# Fitting an antibody to a YCII-related domain

The surface this antibody Fv covers has two parts: a helical face, where charged side chains surround a phenylalanine, and a neighbouring strand rich in aromatic residues. It belongs to a YCII-related domain-containing protein from an Acidobacteriota bacterium. All structures and binding outcomes here are predicted, and none is measured.

Target sequence: MPLYLRLLTVSGSPDEVAAATKGHIEQLDRLRVAGQLHLAGEFVNGDGFVEILDVEDRFEAERLTRESPLVERGLTSWFLREWKESGHGR

Starting design: VH: QVQLQESGGDLVKPGGSLRLSCAASGFTFSKSYMNWVRQAPGKGLEWLSSILDSKKIINYADSVKGRFTISRDNAKNSLYLQMNSLRAEDTAVYYCARLIDYADKDDLEEYWGQGTLVTVSS VL: QSALTQPPSASGSPGQSVTISCTGTSSDVGLFDTVSWYQQHPGKAPKLMIYEVSKRASGVPDRFSGSKSGNTASLTVSGLQAEDEADYFCSSSGQNGKVVFGGGTKLTVL

The predicted pose of the binder on its target:
């Protein structure tokens, strides 16, 4: 199915961010079990996430994004864009 | 039938304040992502603000952030826009709208009110 | 916030096709996964015609079509009719749930 790049840039107090990040990681774990998480990573500075969602359409990608506690609590700027994996070098 | 009806548009002096209201009916207002959009006379559309939850997921355009406050009362099916520090460039028709919501695949309809005119003039 | 660029006017004769462009400005070019097109007659609220680049809203005839190539989204109106004379706006809403509109295009049916 289509892939969507999800970029989350996190801002907020350390305590608020830590609490919401726990719930975000729980979402990522559920997506991984469901086969809906192609790739997930964090910025080295700890100020964001880059994820590749394997979902049916844009509506599903936005629903999942809205459901993240990081987004729900206003602790992140987020960006979604349809993405295609390059075939180079495997 | 879906209806959105704005009210509260008026003539105000620069630096003044005004509060717009929007009465909604015919859809599940409490679960809807609501918006304010304005259109200056003879000009294009400008999105101003959106709200999904009165305590969370509130967005503003840079042009109005810090001066305008969006709010809602789900018990009254009402959306509000508090406008402070008004300027001449805020003169426009203000629309209450439920724009397409890419998190709700089952509701692809948009609903717009008829607009209310705000004039900011000396 | 990036403005979306549209030509200020376009025209065509009844039965012809007209295409209206909508171009992103800056390094955000190509963020048009969620382009919408609106029709607005004088004194009326905007009406959604196209969403998600190319999908027609309910009740919109198939002579209205949308597409995207590179950094430019396009609305094509074929088989022009007198009632198609209106202002047309594009919008994009791909980041933070914020919306950006184009400046609008006045379509005249000659």
């Amino acid at each position: 199915m289509p892939l969507y790049l999800r970029l989350l840039t996190v801002s907020g107090s350390p305590d608020e961010v830590a609490a919401a990040t726990k719930g975000h990681i729980e979402q990522l774990d559920r997506l991984r079990v469901a086969g809906q998480l192609h790739l997930a990573g964090e910025f080295v500075n700890g100020d964001g996430f880059v994820e590749i969602l394997d979902v049916e359409d844009r509506f599903e990608a936005e629903r999942l994004t809205r459901e993240s506690p990081l987004v729900e609590r206003g602790l992140t700027s987020w960006f979604l864009r349809e993405w295609k994996e390059s075939g180079h070098g495997r | 039938q879906v209806q959105l009806q704005e009210s509260g548009g008026d003539l105000v002096k620069p630096g003044g304040s005004l509060r717009l209201s929007c009465a909604a009916s015919g859809f599940t207002f409490s679960k809807s992502y609501m918006n304010w959009v304005r259109q200056a006379p003879g000009k294009g559309l400008e999105w101003l603000s959106s709200i999904l939850d009165s305590k969370k997921i509130i967005n503003y355009a840079d042009s109005v952030k810090g001066r305008f406050t969006i709010s809602r009362d789900n018990a009254k099916n009402s959306l509000y826009l508090q406008m402070n520090s008004l300027r001449a460039e805020d003169t426009a028709v203000y629309y209450c709208a439920r724009l397409i919501d890419y998190a709700d695949k089952d509701d692809l309809e948009e609903y717009w009110g008829q607009g209310t005119l705000v004039t900011v003039s000396s | 916030q990036s403005a979306l660029t549209q030509p200020p006017s376009a025209s065509g004769s009844p039965g012809q096709s007209v295409t209206i462009s909508c171009t992103g400005t800056s390094s955000d070019v190509g963020l048009f996964d969620t382009v919408s097109w609106y029709q607005q007659h004088p004194g009326k609220a905007p009406k959604l015609m196209i969403y998600e680049v190319s999908k027609r809203a309910s009740g919109v005839p198939d002579r209205f079509s949308g597409s995207k190539s590179g950094n430019t989204a396009s609305l094509t109106v074929s088989g022009l009719q007198a009632e198609d004379e209106a202002d047309y706006f594009c919008s994009s809403s791909g980041q933070n749930g914020k919306v950006v509109f184009g400046g609008g295009t006045k379509l005249t049916v000659l």

Binder residues carry H: for the heavy chain or L: for the light chain, and target residues have no prefix. Numbering is sequential along each chain rather than by an antibody scheme. At the start, heavy-chain loops cover the helical face around Phe59, Glu62 and Arg66, while light-chain loops meet Arg58 and the strand from Ser77 to Arg81.

## Trial 1

The edits are H:leucine 52 to isoleucine, L:serine 93 to asparagine and L:glutamine 95 to glutamate. The variant comes out far ahead of the start in the prediction and becomes the running best.

L:Gln95 lay against Phe79, whereas L:Glu95 hydrogen-bonds to Ser77, whose hydroxyl suits a carboxylate. H:Ile52 still meets Arg66, and L:Asn93 gives up a faint contact with Arg58. Elsewhere, L:Phe32 replaces L:Leu31 against Arg81, and L:Glu52 reaches Phe59. The new hydrogen bond may help, but no edit is isolated.

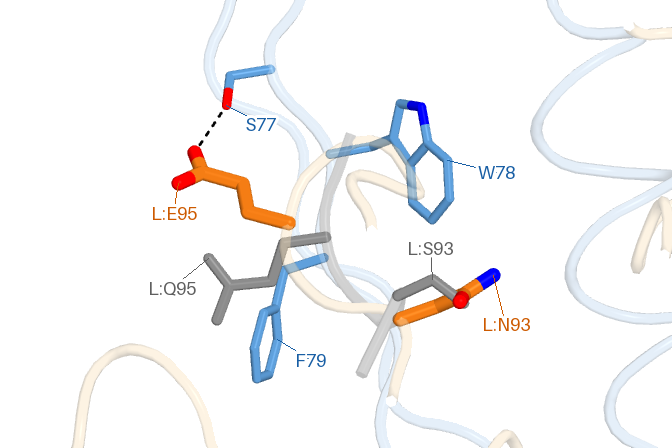
L:glutamine 95 to glutamate and L:serine 93 to asparagine, with old side chains gray, new ones orange, and the target's Ser77, Trp78 and Phe79 blue. In every panel, a dashed line is a polar contact in that particular model; the description keeps to bonds found in a majority of the models.

## Trial 2

Changing L:aspartate 33 to glutamate and L:glycine 97 to aspartate gives a design that ranks far lower than the running best.

The binder takes a different pose. L:Asp33 hydrogen-bonded to Tyr4, but the longer glutamate finds no lasting partner. Where glycine only grazed the target, L:Asp97 meets Trp78 and forms a salt bridge with Arg58, yet it also approaches Glu62, which probably repels it.

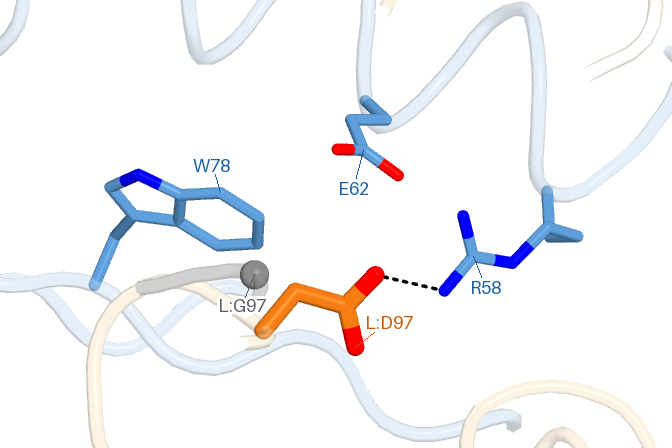
L:glycine 97 to aspartate, with Arg58, Glu62 and Trp78.

## Trial 3

This trial combines L:phenylalanine 32 to tryptophan, L:glutamate 52 to tyrosine and L:asparagine 96 to phenylalanine. It falls far behind in the prediction.

The old residues touched Phe79, Arg81 and Phe59, and L:Asn96 hydrogen-bonded to Ser77 and Trp78. All three positions now face another patch: L:Trp32 lies among Leu28, Asp29, Arg32 and Leu37, L:Tyr52 skims Glu26 and Asp29, and L:Phe96 pairs its backbone with Val33. The larger rings may not fit the original site together.

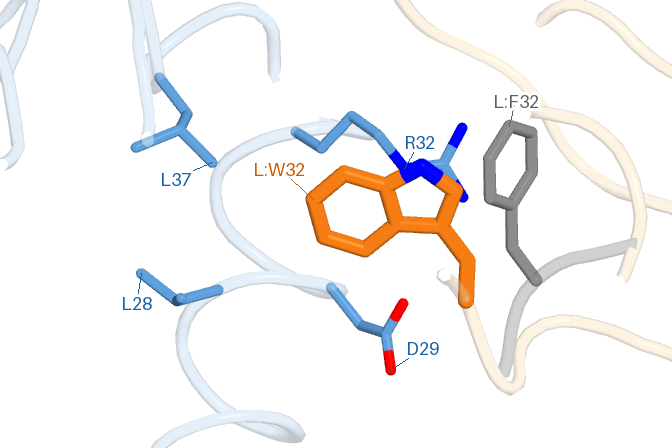
L:phenylalanine 32 to tryptophan near Leu28, Asp29, Arg32 and Leu37, with the old binder laid onto the new pose.

## Trial 4

With H:tyrosine 102 to leucine, L:glutamate 52 to leucine and L:glycine 97 to isoleucine, the design ranks about level with the running best, which stays in place.

H:Leu102 keeps the tyrosine's contacts with Phe59 and Glu62, L:Leu52 touches Arg58 as well as Phe59, and L:Ile97 settles against Trp78. L:Asp33 gains a hydrogen bond to the Glu82 backbone, but L:Phe32 leaves Arg81 and L:Thr34 leaves Arg58. Gains and losses appear to cancel.

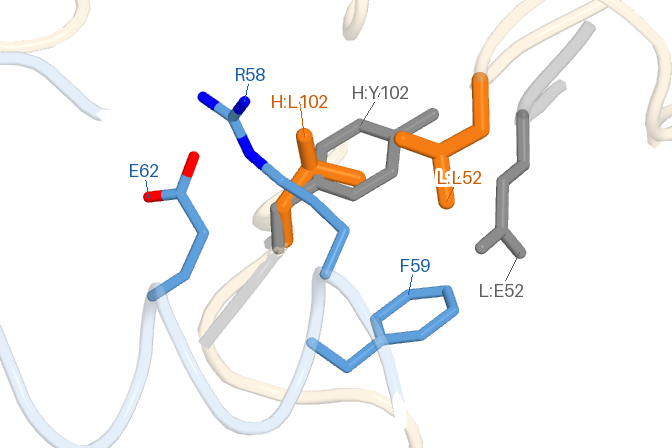
H:tyrosine 102 to leucine and L:glutamate 52 to leucine, with Arg58, Phe59 and Glu62.

## Trial 5

The edits are H:tyrosine 102 to histidine, H:alanine 103 to leucine and L:asparagine 96 to histidine. Together they rank far lower.

No reliable pose emerges, so the new contacts are unknown. H:Ala103 sat against Glu62, Arg63 and Arg66, where leucine may be too bulky. The histidines could also disturb the packing at Phe59 and the hydrogen bonds along the strand.

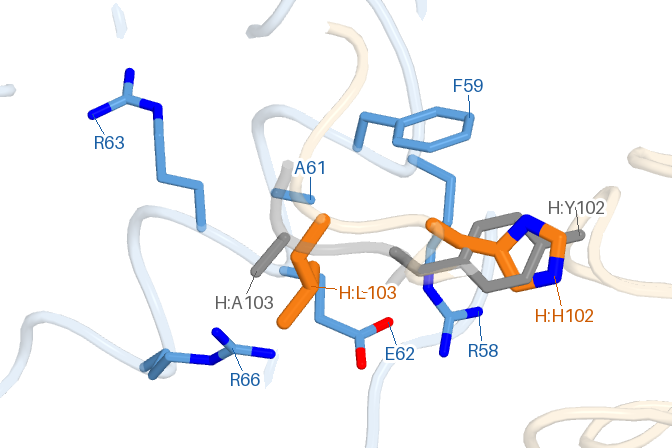
H:alanine 103 to leucine and H:tyrosine 102 to histidine, laid onto the earlier pose beside Phe59, Glu62, Arg63 and Arg66.

## Trial 6

A single edit, L:phenylalanine 32 to isoleucine, leaves the design far behind in the prediction.

The ring rested on Phe79 and Arg81. Isoleucine holds neither, although L:Leu31 moves against Arg81. Hydrophobicity alone therefore seems insufficient: a flat ring can lie against aromatic and guanidinium groups that a shorter, branched side chain may not reach.

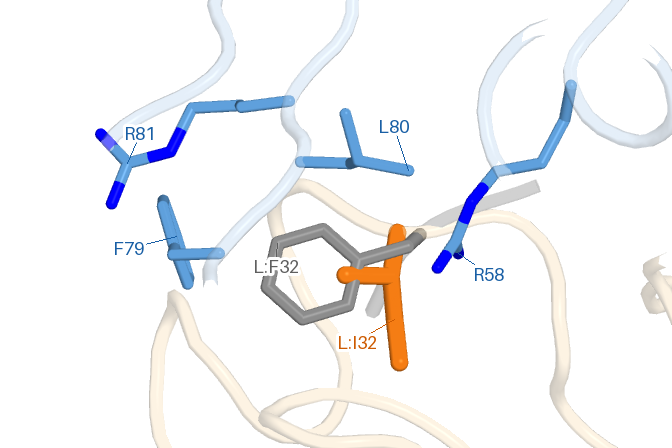
L:phenylalanine 32 to isoleucine, with Arg58, Phe79, Leu80 and Arg81.

## Trial 7

Pairing H:aspartate 101 to proline with H:tyrosine 102 to leucine produces a far lower ranking.

The binder cannot be placed with confidence. Because the same leucine is tolerated among the edits of trial 4, suspicion falls on proline, which removes the carboxylate that formed a salt bridge with Arg66 and also constrains the CDR-H3 backbone.

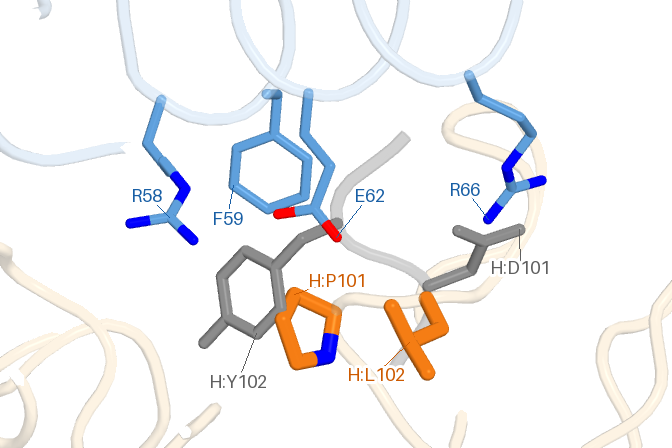
H:aspartate 101 to proline and H:tyrosine 102 to leucine, laid onto the earlier pose beside Arg58, Phe59, Glu62 and Arg66.

## Trial 8

The only edit is L:threonine 34 to aspartate, and the variant comes out far behind in the prediction.

Threonine lay against Arg58. Aspartate instead forms a salt bridge with Arg81, in a different pose. The new ion pair apparently does not compensate for leaving the original arrangement.

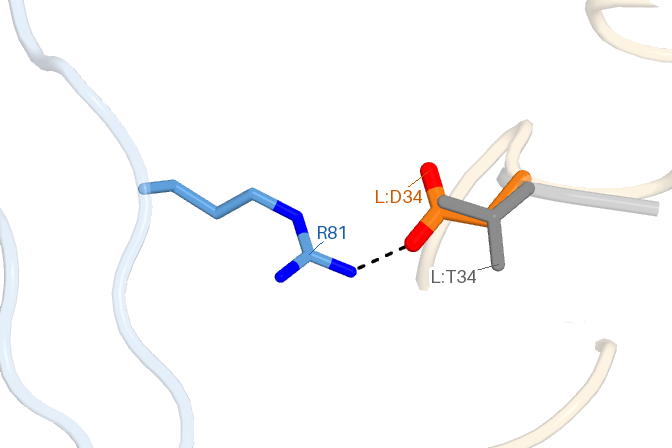
L:threonine 34 to aspartate beside Arg81, with the old binder laid onto the new pose.

## Trial 9

In CDR-H2, H:lysine 56 to histidine accompanies H:isoleucine 57 to tyrosine. The pair ranks far lower than the running best.

Histidine, shorter and mostly neutral, loses the lysine's salt bridge with Glu72. H:Tyr57 adds Arg63 to the existing Arg66 contact as the pose shifts. L:Glu95 gains Phe79, but H:Lys105 loses its salt bridge with Asp57, and L:Glu52 leaves Phe59. The broken ion pairs plausibly explain the drop, though either edit could cause the shift.

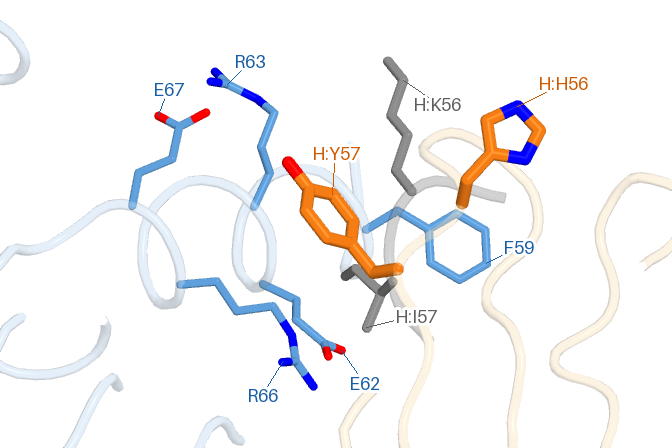
H:isoleucine 57 to tyrosine and H:lysine 56 to histidine, with Arg63, Arg66 and Glu67 shown and the old binder laid onto the new pose.

## Trial 10

Here the edit is H:isoleucine 57 to phenylalanine. The design ranks higher and becomes the running best.

Isoleucine touched only Arg66, whereas the ring spans Arg66, Val71 and Glu72. It probably benefits from covering the valine and the nonpolar stems of both charged residues. H:Ile100 also gains contact with Phe59, and H:Tyr102 with Arg58. The similar tyrosine in trial 9 carries a hydroxyl and comes with the loss of H:Lys56, either of which might explain the contrast.

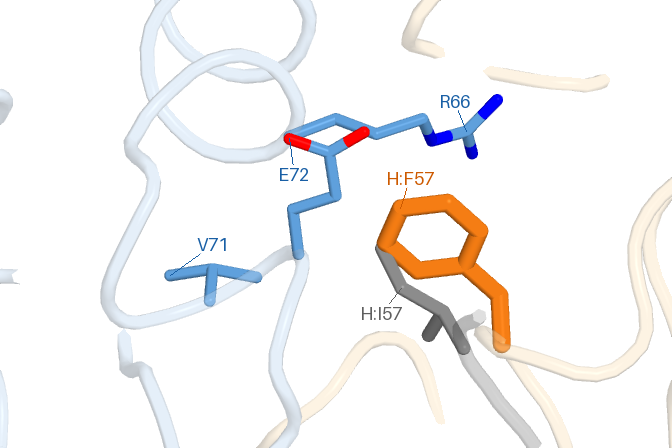
H:isoleucine 57 to phenylalanine, with Arg66, Val71 and Glu72.

## Trial 11

Changing H:tyrosine 102 to phenylalanine and L:asparagine 96 to arginine puts the design far behind in the prediction.

There is no dependable pose to inspect. H:Tyr102 lay across Arg58, Phe59 and Glu62, and phenylalanine keeps its ring. Arginine is the more drastic change, replacing a compact residue hydrogen-bonded to the Trp78 backbone, but the missing hydroxyl may matter too.

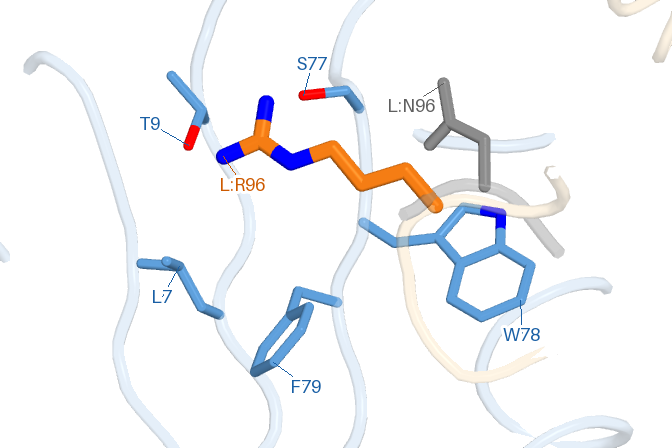
L:asparagine 96 to arginine, laid onto the earlier pose beside Ser77, Trp78 and Phe79.

## Trial 12

On its own, L:glutamate 95 to tyrosine ranks far lower.

Glutamate nestled against Ser77 and hydrogen-bonded to it. With tyrosine, the binder's placement becomes uncertain. A bulky ring may be unable to reproduce that close polar contact, although no new contacts are available to confirm this.

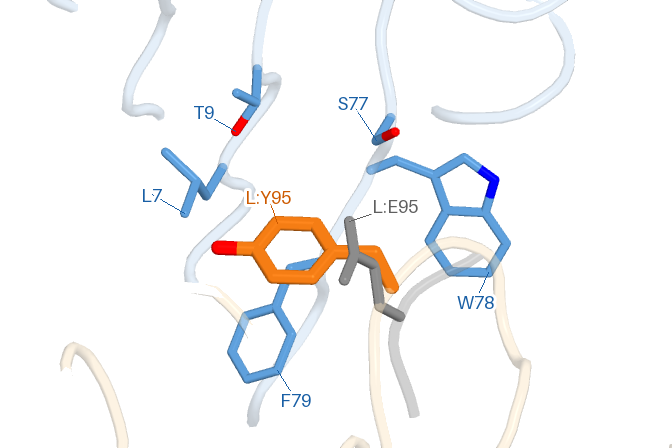
L:glutamate 95 to tyrosine, with Leu7, Thr9, Ser77, Trp78 and Phe79.

## Trial 13

This trial joins H:phenylalanine 57 to methionine, H:leucine 108 to valine and L:glutamate 52 to proline. The result lies far behind in the prediction.

In a different pose, H:Met57 meets Phe59, Glu62 and Arg63 instead of the patch around Val71. H:Leu108 and L:Glu52 both touched Phe59, and their shorter replacements make no stable contact. Weaker packing at both sites may allow the binder to move.

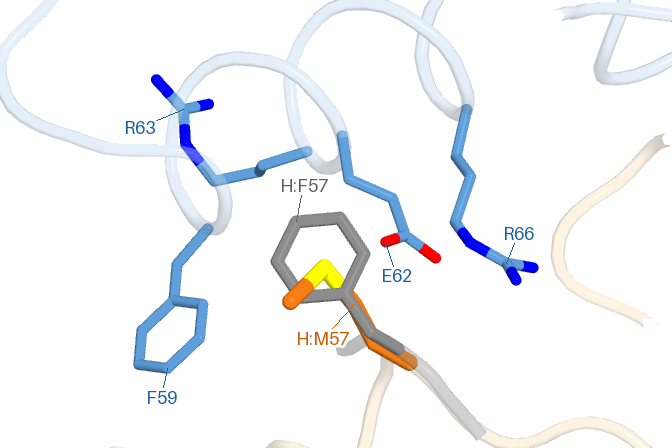
H:phenylalanine 57 to methionine near Phe59, Glu62, Arg63 and Arg66, with the old binder laid onto the new pose.

## Trial 14

The edit L:glycine 97 to aspartate now appears alone, and it ranks far lower than the running best.

Glycine only brushed Trp78. As in trial 2, the pose changes, and aspartate lies against Trp78 and pairs with Arg58 while sitting near Glu62. This edit is thus enough for a large drop, perhaps because reaching the arginine also means approaching the glutamate.

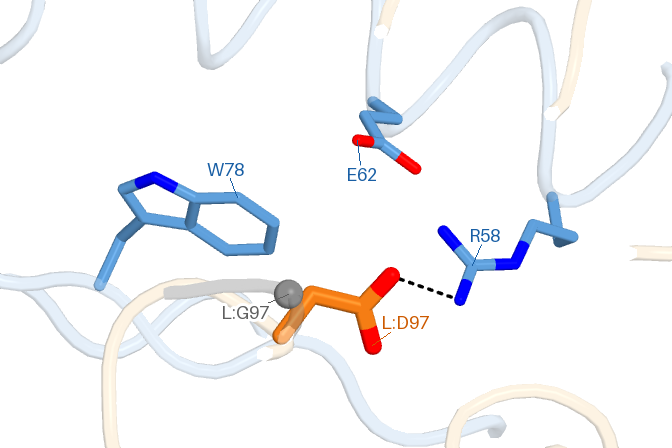
L:glycine 97 to aspartate among Arg58, Glu62 and Trp78.

## Trial 15

The edits are H:tyrosine 33 to arginine and H:isoleucine 52 to leucine, the latter restoring the starting residue. The design comes out ahead in the prediction and becomes the running best.

H:Leu52 rests against Arg66, which isoleucine by now only grazed. H:Tyr33 had no regular partner, and H:Arg33 sits near Arg66, normally an unfavorable pairing. H:Ile100 also loses Phe59, and H:Ala103 loses Arg63. The leucine's packing may help, but the contacts do not fully explain the gain.

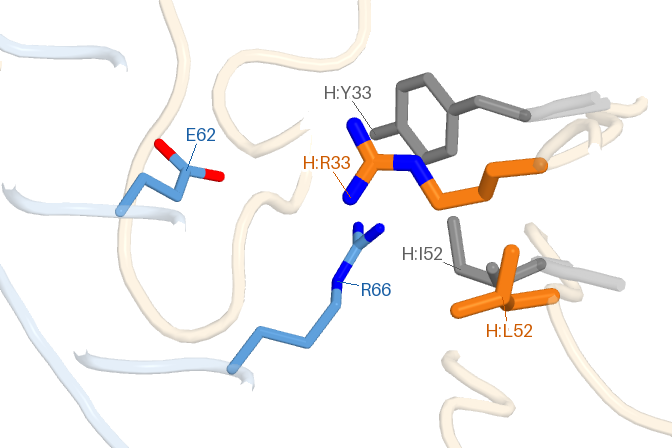
H:isoleucine 52 to leucine and H:tyrosine 33 to arginine, with Glu62 and Arg66.

## Trial 16

Changing H:aspartate 104 to glutamate leaves the ranking essentially unchanged, and the edit is not carried forward.

Aspartate skimmed Phe59, and glutamate makes similarly faint contact with Phe59 and Arg66, while L:Asn96 loses its packing against Trp78. An extra methylene with the same charge seems to matter little at this marginal position.

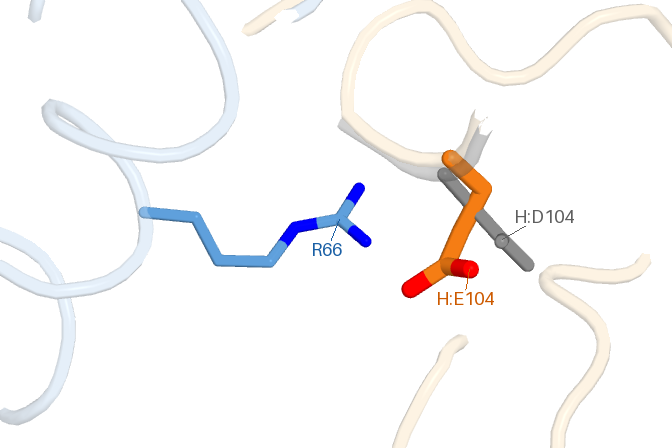
H:aspartate 104 to glutamate, with Arg66.

## Trial 17

In CDR-L3, L:glycine 94 to glutamate is paired with L:glutamate 95 to proline. The variant ranks far lower.

No trustworthy pose results. L:Gly94 had no consistent contact, but its flexibility may help shape the loop. Proline removes the side chain that bonded to Ser77 and restricts the backbone, so either edit could be responsible.

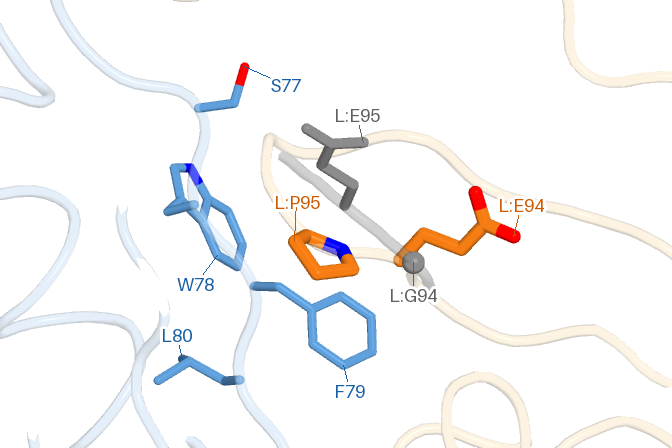
L:glutamate 95 to proline and L:glycine 94 to glutamate, laid onto the earlier pose beside Ser77, Trp78, Phe79 and Leu80.

## What this target wants from a binder

The overall best is the design from trial 15, which ranks far higher than the start and has a confidently predicted interface. It differs from the start in carrying H:Arg33, H:Phe57, L:Asn93 and L:Glu95.

Final design: VH: QVQLQESGGDLVKPGGSLRLSCAASGFTFSKSRMNWVRQAPGKGLEWLSSILDSKKFINYADSVKGRFTISRDNAKNSLYLQMNSLRAEDTAVYYCARLIDYADKDDLEEYWGQGTLVTVSS VL: QSALTQPPSASGSPGQSVTISCTGTSSDVGLFDTVSWYQQHPGKAPKLMIYEVSKRASGVPDRFSGSKSGNTASLTVSGLQAEDEADYFCSSNGENGKVVFGGGTKLTVL

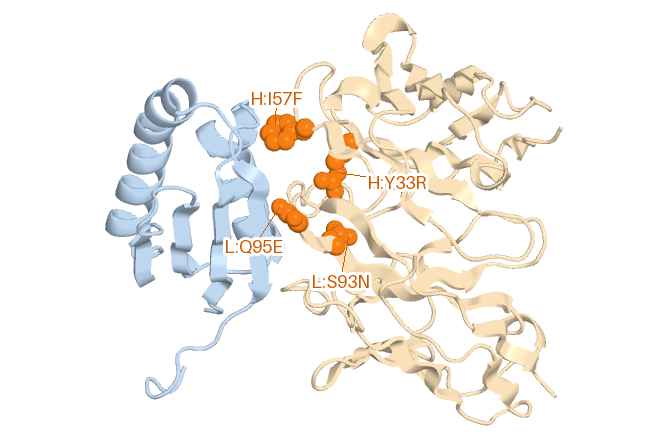
The final complex, with the target pale blue, the binder pale orange and the side chains that differ from the start as orange spheres.

On the helical face, the predictions favor nonpolar packing bordered by salt bridges. H:Leu52, H:Phe57 and the small H:Ala103 surround Arg66, with phenylalanine the only gain traced to a single edit. H:Tyr102 and H:Leu108 cover Phe59, and leucine appears tolerable in place of that tyrosine. H:Asp101, H:Lys56 and H:Lys105 supply opposite charges for Arg66, Glu72 and Asp57, respectively.

Along the strand, the predictions favor polar partners: L:Glu95 for Ser77 and L:Asn96 for the Trp78 backbone. They also prefer the ring of L:Phe32 to isoleucine, although it is not among the final design's steady contacts.

The clearest things to avoid are aspartate in place of L:Thr34 or L:Gly97, where a new salt bridge comes with a changed pose and much poorer predicted binding, and tyrosine in place of L:Glu95. Prolines in the contact loops and bulky replacements for L:Asn96 also look unfavorable, though that evidence comes only from combined edits.